# Reading a minibinder's interface with a Bacteroidota helical bundle

The binder covers a patch on a four helix bundle protein from Bacteroidota, where the N-terminal segment, a central helix with its adjoining loop, and the C-terminal helix come together. The patch mixes hydrophobic side chains with charged ones.

Target sequence: MHNYQELKIWQEGRKLVKEIYLISAGFPKEEMYGLTSQIRRAAVSVPSNIAEETGRASDVEFQRFLDFALGSLFELETQTILANDLEYLKTEDFERVSLMIKSLIKMIVKFKSIL

Starting binder, 64 residues folded around three helices: MSSNSAEDRAIIREARKALKHMSIDEAEAFKKEVVKDNDNSDEYDPLLEKIILIIIRYIARKRQ

Computed backbone of the complex, before any changes:
């Protein structure tokens, strides 16, 4: 078994998923198969891509999965902004999640630079 | 700054040298030590993450 769970970028992705599920639980029921579903899918994709065969992937292949994770983070950031525009989020929740997303983007960019 | 890419590459080379003679159990212990250092770091250190990744791949190869 590969121990991707010991990477900080994976651990922070896991924390972000939990936060997205908690804040989106308060979204209107009408969004269940709309924004709620979309934001949760984008969030889950982040740690999922980081976990992809880290033990056997070359640096080139791992960089590709990190790029997929970054794409999901940009999608997630957009969806979080849209949720805030629609007033589905408290200001505090929006600011906290936005910082988590930005922090994780920076971490992944730094990690890619050393690969 | 002193934490530049040349110094990082040298540290990575030394980590690879240390690994090549380790058993799986020794490599697991080494990984735990690096993970502990990573967890205790005040700021994100991509070098420690890279070393962890190198050890993960080494263990996977050795189990084949």
């Amino acid at each position: 078994m590969h121990n991707y769970q010991e990477l900080k970028i994976w651990q922070e992705g896991r924390k972000l998923v939990k936060e997205i599920y908690l804040i989106s639980a308060g979204f209107p029921k009408e969004e269940m198969y709309g924004l709620t579903s979309q934001i949760r899918r984008a969030a889950v994709s982040v740690p999922s891509n980081i976990a992809e065969e880290t033990g056997r992937a070359s640096d080139v292949e791992f960089q590709r999965f990190l790029d997929f994770a970054l794409g999901s983070l940009f999608e997630l950031e957009t969806q979080t902004i849209l949720a805030n525009d629609l007033e589905y989020l408290k200001t505090e929740d929006f600011e906290r999640v936005s910082l988590m997303i930005k922090s994780l983007i920076k971490m992944i960019v730094k990690f890619k630079s050393i690969l | 700054m002193s934490s530049n890419s040349a110094e990082d590459r040298a540290i990575i080379r030394e980590a690879r040298k240390a690994l090549k003679h380790m058993s799986i159990d020794e490599a697991e212990a080494f990984k735990k030590e690096v993970v502990k250092d990573n967890d205790n770091s005040d700021e994100y250190d991509p070098l420690l993450e890279k070393i962890i990744l190198i050890i993960i791949r080494y263990i996977a190869r050795k189990r084949q």

All structures and binding outcomes here come from computation, with none measured at the bench. Each variant is compared with the parent sequence, meaning the best design up to that point. Mutations are always in the binder.

## Helix 3 and its neighbours

Binder N38 contacts target K8 and hydrogen bonds to its backbone, L53 packs on target T54, F62 and F111, and A60 rests on target G55. Does predicted binding get worse or better with N38->H, L53->F and A60->D?

Result: Worse, most likely. H38 keeps the old contacts and F53 adds target L115, but D60 only grazes target T54, and binder R57 loses its bond to the target S58 backbone. No single mutation can be blamed.

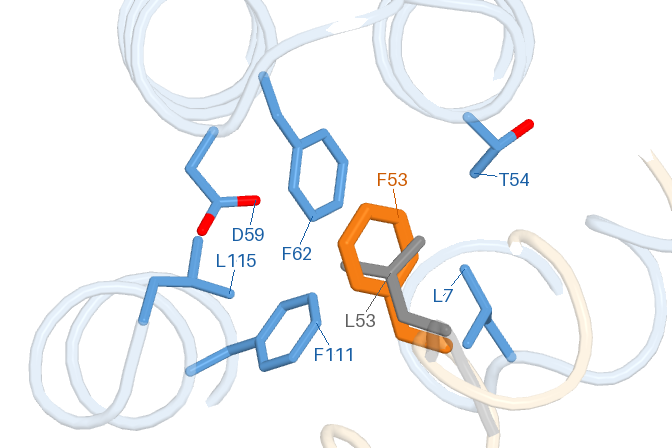
L53->F near target T54, F62, F111 and L115, with the old side chain gray, the new one orange and target residues blue. Each close-up shows one of several predicted models, with close polar atoms joined by dashes; the text goes by what most predictions agree on, which may be fewer bonds.

Binder Y44 lies against target K8, I9, M107, K110 and F111. E49 contacts target L7, K8 and F111 and hydrogen bonds to the K8 and I9 backbone, while K50 pairs with target D59 and touches L115. Would Y44->F, E49->D and K50->L give a stronger or weaker predicted binder?

Result: Neither; comparable to before. D49 keeps the glutamate's contacts, F44 loses target K110 and F111, and L50 trades the salt bridge for packing on target F111 and I114. Gains and losses may cancel.

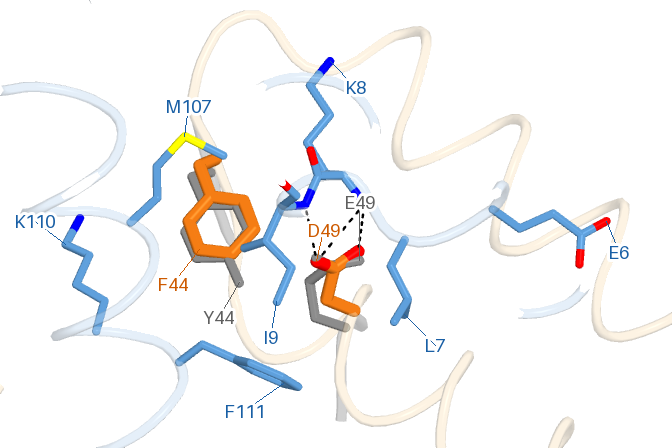
E49->D and Y44->F beside target L7, K8, I9, M107 and F111.

Binder V35 touches target E6, while E49 and K50 sit as before. Would you expect V35->K, E49->D and K50->V to help the binder engage?

Result: Yes, they should help, and this variant becomes the parent sequence. K35 stays on target E6, D49 keeps the backbone bonds, and V50 packs on target F111, I114 and L115. Binder R9 now bonds to the target S113 backbone, and R16 pairs with target D59. Valine plausibly suits this hydrophobic patch while R16 takes over the charge pairing, though the credit is shared.

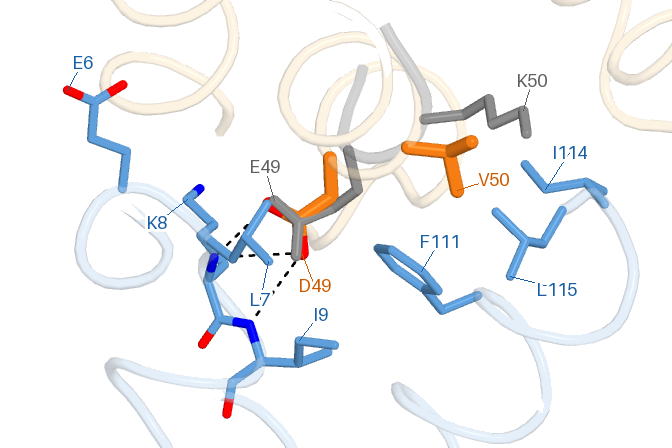
E49->D and K50->V among target K8, I9, F111, I114 and L115.

Binder N38 bonds to the target K8 backbone, Y44 packs on target K8 and M107, and A60 skims target G55. Is modelled binding worse or better with N38->R, Y44->K and A60->E?

Result: Worse, most likely. R38 bonds to the target E6 backbone instead, while K44 and E60 make only glancing contact. Losing the ring's packing is one plausible cost.

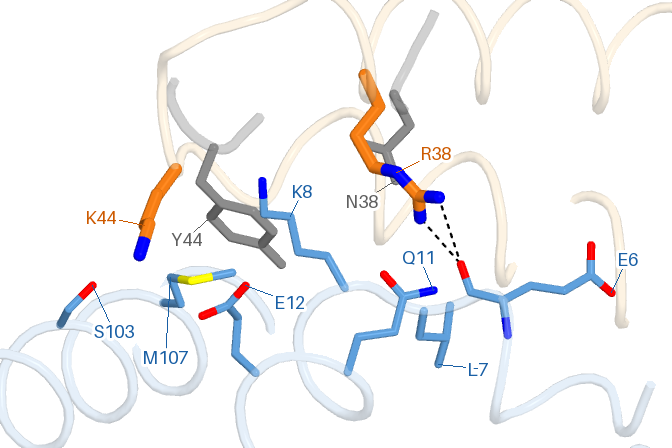
N38->R and Y44->K near target E6, K8, S103 and M107.

## Helix 1 and the target's N-terminal segment

Binder R16 pairs with target D59, and D49 holds the target K8 and I9 backbone. With R16->D and D49->V, would you call the predicted binder stronger or weaker?

Result: Much weaker, with no reliable placement on the target. Valine's side chain cannot accept backbone hydrogen bonds, and D16 would face a like charge. Either could explain the loss.

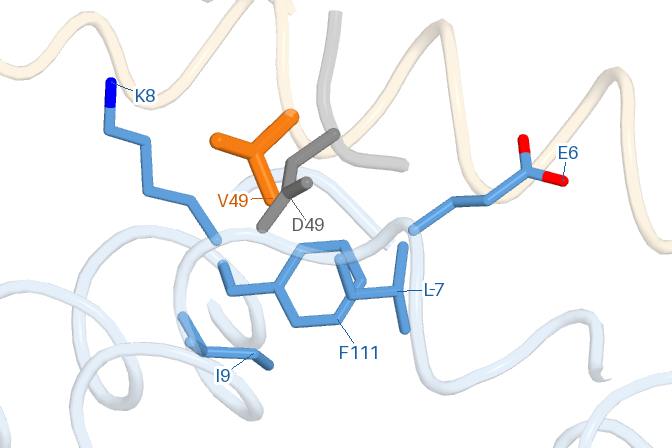
D49->V with target L7, K8, I9 and F111.

Binder S3, early in helix 1, has no consistent target contact. Would you expect S3->Y to help engagement?

Result: No, predicted engagement seems unaffected, so the mutation is dropped. Y3 only brushes target K110, S113 and I114, probably too lightly to matter.

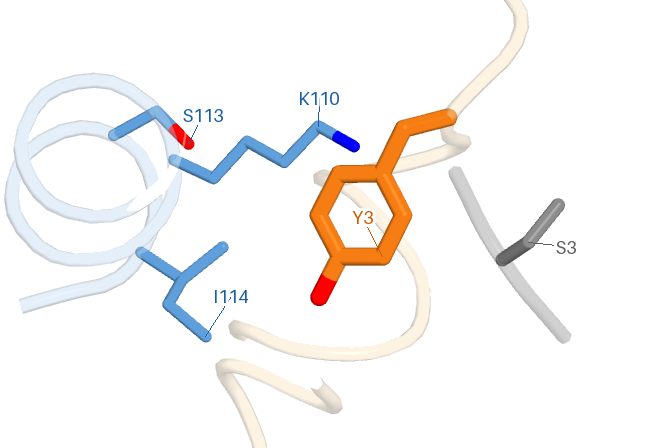
S3->Y near target K110, S113 and I114, with the old binder overlaid on the new pose.

In helix 3, D49 bonds to the target K8 and I9 backbone, I52 contacts target L7, and I56 contacts target N3. Does predicted binding get worse or better with D49->T, I52->V and I56->H?

Result: Far worse, most likely, and the model finds no convincing binding mode. Threonine may be a poor substitute for the carboxylate, although the other mutations could also weaken packing.

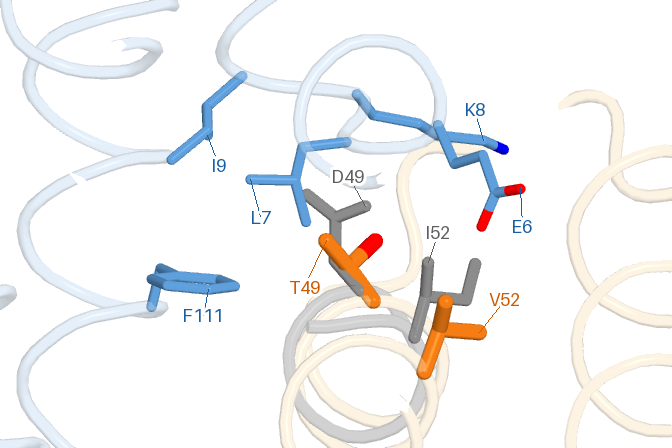
D49->T and I52->V with target L7, K8, I9 and F111.

Binder K31, in helix 2, packs against target E6 and forms a salt bridge with it. If K31->L were made, would the predicted binder be stronger or weaker?

Result: Stronger, and L31 joins the parent sequence. It packs on target H2, which binder E28 now also touches and hydrogen bonds to, while binder I52 reaches target E6. Leucine seems to offer the histidine ring a useful surface, and binder K35 remains to pair with E6.

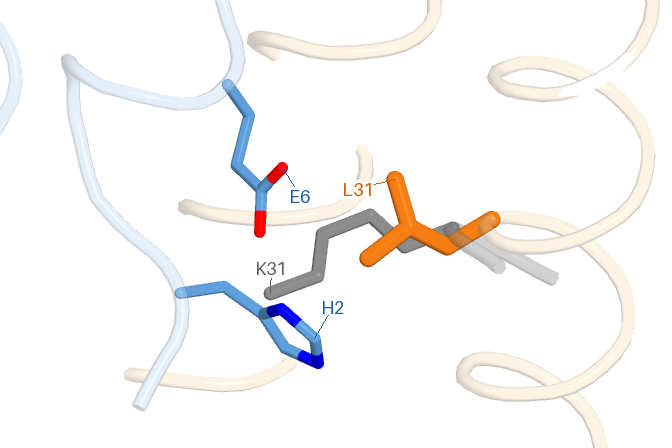
K31->L beside target H2 and E6.

## The target's C-terminal helix and central loop

Binder S5 grazes target S113 and I114, K35 pairs with target E6, and P46 sits on target K110 and I114. Would you expect S5->A, K35->L and P46->I to help engagement?

Result: No, they should hinder it. A5 remains marginal, I46 packs on target M107, K110 and F111, and L35 touches target E6 without a salt bridge. With K31 already gone, losing this charge may be costly.

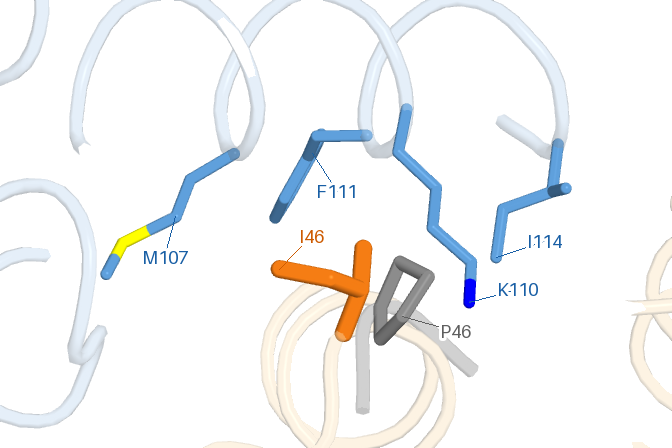
P46->I near target M107, K110, F111 and I114.

Binder R9 bonds to the target S113 backbone and touches I114, while V50 contacts target F111, I114 and L115. Is computed binding worse or better with R9->Y and V50->L?

Result: Worse, most likely. Y9 finds no lasting contact, L50 keeps only target I114, and binder R16 loses target D59. Leucine at 50 appeared in an earlier neutral variant, so the loss of arginine may matter more.

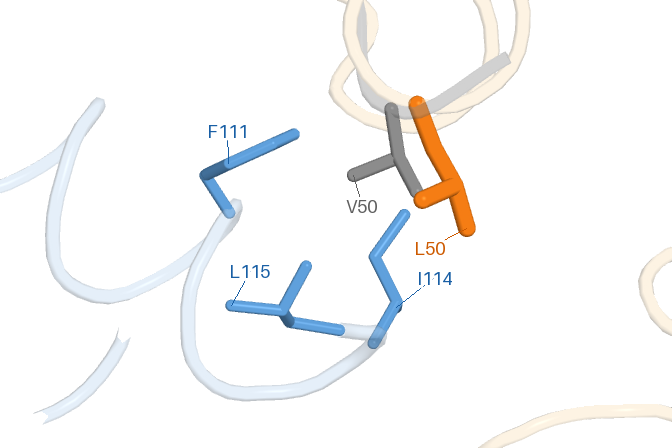
V50->L against target F111, I114 and L115.

Binder R57 bonds to the target A57 backbone and pairs with target D59. Would R57->H make a stronger or weaker predicted binder?

Result: Weaker. H57 packs on target T54 but makes neither polar interaction. Shorter and mostly uncharged, histidine probably suits this acidic region poorly.

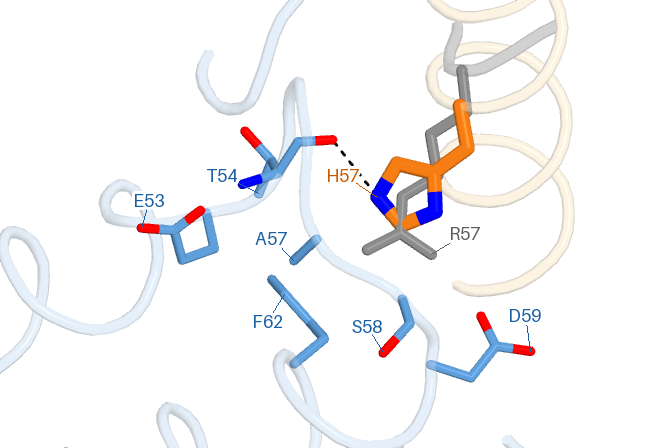
R57->H near target T54, A57 and D59.

Binder D8 packs on target I114, L47 just reaches it, and Y44 covers target K8 and M107. Would you expect D8->Y, Y44->H and L47->E to help engagement?

Result: No, they should hinder it badly. Y8 adds target K110, H44 shifts to hydrogen bond with target S103, and E47 stays marginal. Binder R9, I12 and P46 all lose their packing on target I114, suggesting that this edge loosens.

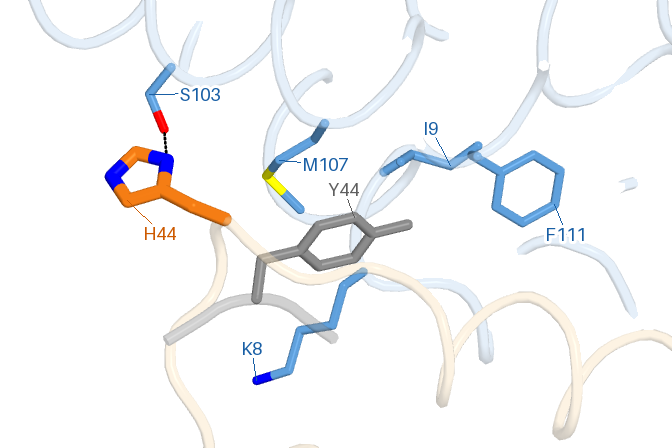
Y44->H with target K8, S103 and M107.

## Around target F62 and F111

Binder D8 touches target I114, and L53 packs among target L7, T54, F62 and F111. Does predicted binding get worse or better with D8->N and L53->I?

Result: Far worse, most likely. N8 keeps its contact, I53 loses target T54, and binder R9 lets go of target S113 and I114. Isoleucine's branching near the backbone may fit poorly, but these modest changes do not fully explain so large a drop.

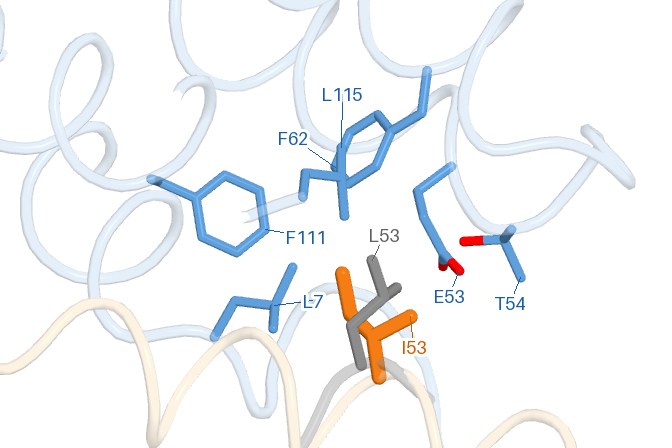
L53->I among target L7, T54, F62 and F111.

With binder L53 in that same pocket, would L53->E alone give a stronger or weaker predicted binder?

Result: Weaker. The new glutamate still touches target F62 and F111 but lies close to the target's own E53. Repulsion, and the cost of placing charge against aromatic rings, are the likely reasons.

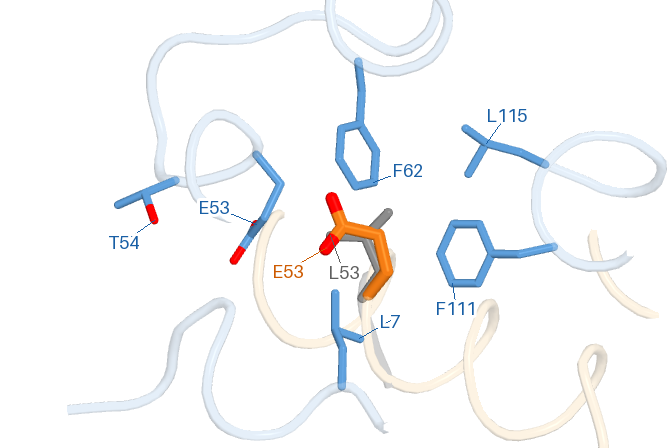
Binder mutation L53->E near target E53, F62 and F111.

Binder K35 pairs with target E6, and D49 holds the target K8 and I9 backbone. Would you expect K35->R and D49->E to help engagement?

Result: No, they should hinder it. R35 keeps the salt bridge and adds a bond to target H2, but E49 loses the bond to target I9, and binder I52 leaves target E6 and L7. Glutamate made both bonds in the starting design, so its extra length may be awkward only in this setting.

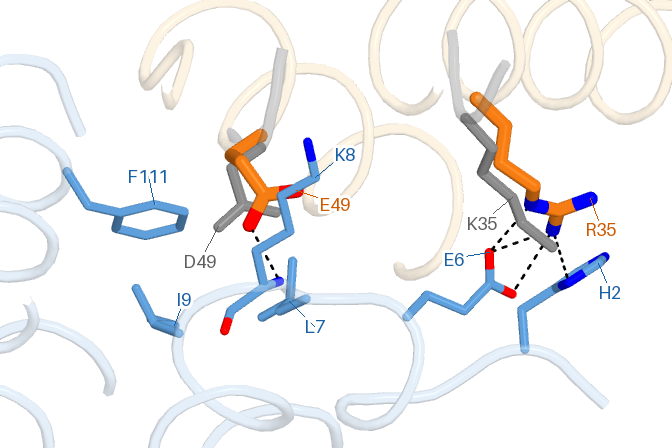
D49->E and K35->R beside target H2, E6, K8 and I9.

Binder M1 has no regular target contact, L47 skims target I114, and L53 occupies the pocket by target F62 and F111. Is modelled binding worse or better with M1->Y, L47->W and L53->V?

Result: Far worse, most likely. Y1 stays free and W47 packs on target I114, but V53 retains only target L7, and binder R9 loses its hold. Valine is probably too short for the pocket, though the bulky tryptophan may contribute.

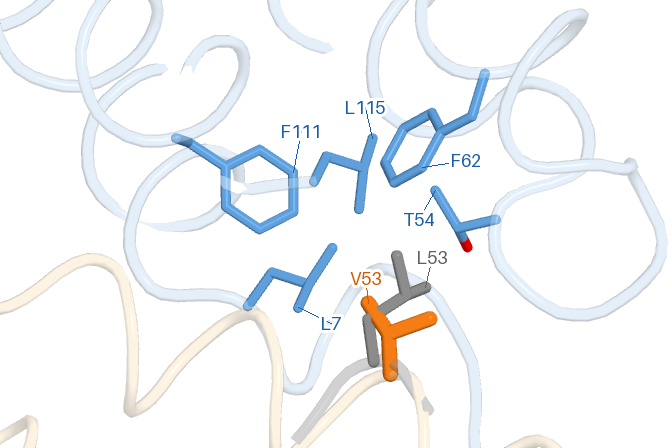
L53->V with target L7, T54, F62 and F111.

## Helix 3 and the loop before it

Binder S5 lightly touches target S113 and I114, and P46 packs on target K110 and I114. Would S5->R and P46->A make a stronger or weaker predicted binder?

Result: Neither; comparable to before, and the parent sequence stays. R5 grazes target S113 and A46 keeps target K110, suggesting that neither original side chain is essential.

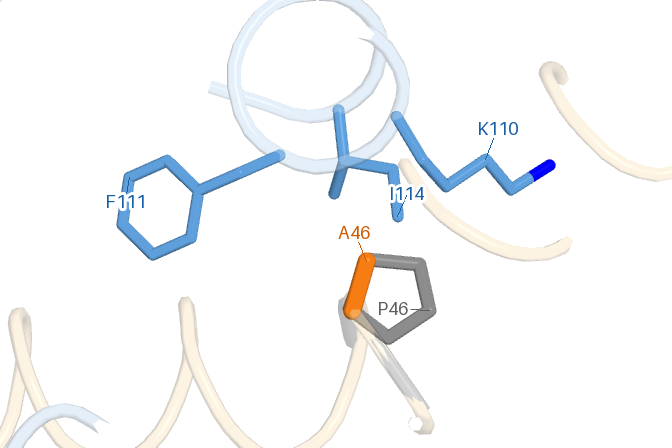
P46->A near target K110, F111 and I114.

Binder D45, in the loop, has no stable target contact, while L53 touches target L7, T54, F62 and F111. Would you expect D45->A and L53->Y to help engagement?

Result: Yes, they should help, and both enter the parent sequence. Y53 packs on target E53, D59, F62, F111 and L115 and hydrogen bonds to D59, while binder R57 now engages target E53. The hydroxyl, absent from the phenylalanine tried earlier, may suit the pocket's acidic rim. A45 makes no contact, but an indirect contribution cannot be excluded.

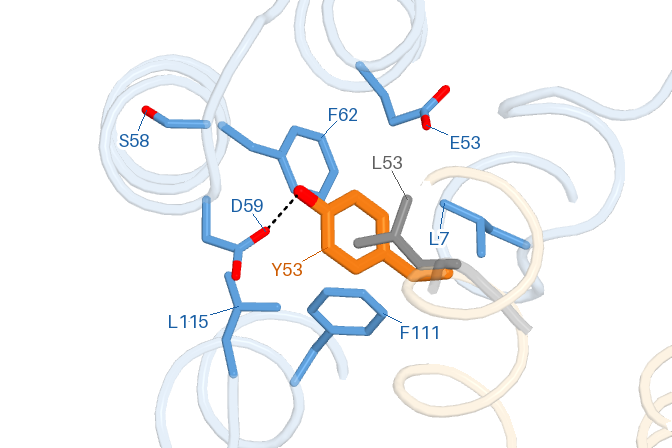
L53->Y among target E53, D59, F62, F111 and L115.

Binder N38 packs on target K8, while R57 pairs with target E53 and bonds to the target E53 and R56 backbone. Does predicted binding get worse or better with N38->R and R57->K?

Result: Most likely neither, so neither is kept. R38 adds a bond to the target E6 backbone, and K57 keeps only the salt bridge. Positive charge at 57 may be enough, though new contacts elsewhere could mask a loss.

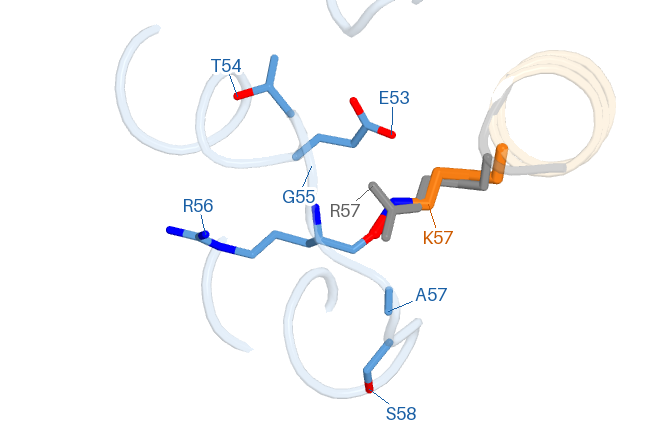
R57->K near target E53, R56 and A57.

## What the target wants from a binder

The best design carries K31->L, V35->K, D45->A, E49->D, K50->V and L53->Y. Its predicted binding is far better than the starting design's, and its interface is modelled with confidence.

Final binder: MSSNSAEDRAIIREARKALKHMSIDEAEAFLKEVKKDNDNSDEYAPLLDVIIYIIIRYIARKRQ

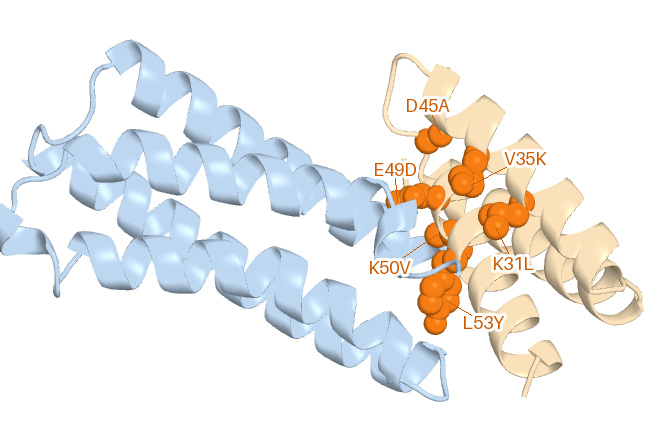
The whole final complex, with the target pale blue, the binder pale orange and side chains that differ from the start as orange spheres.

The predictions favor an interface carried by binder helix 3. Position 49 wants a carboxylate, preferably aspartate, for the target K8 and I9 backbone. Position 50 suits a compact hydrophobic residue against target F111, I114 and L115. At 53, tyrosine can both pack on target F62 and F111 and bond to target D59, and 57 favors a long, positive side chain.

Around this core, the predictions favor leucine at binder 31 against target H2, lysine at 35 for target E6, and tyrosine or phenylalanine at 44 over target K8 and M107. Binder R9 and R16 are worth keeping for the target S113 backbone and D59.

The predictions argue against glutamate at binder 53 and histidine at 57, each unfavorable on its own. Valine or threonine at 49, isoleucine or valine at 53, and mutations that loosen the hold on target I114 also look risky, although that evidence comes from variants with several mutations at once.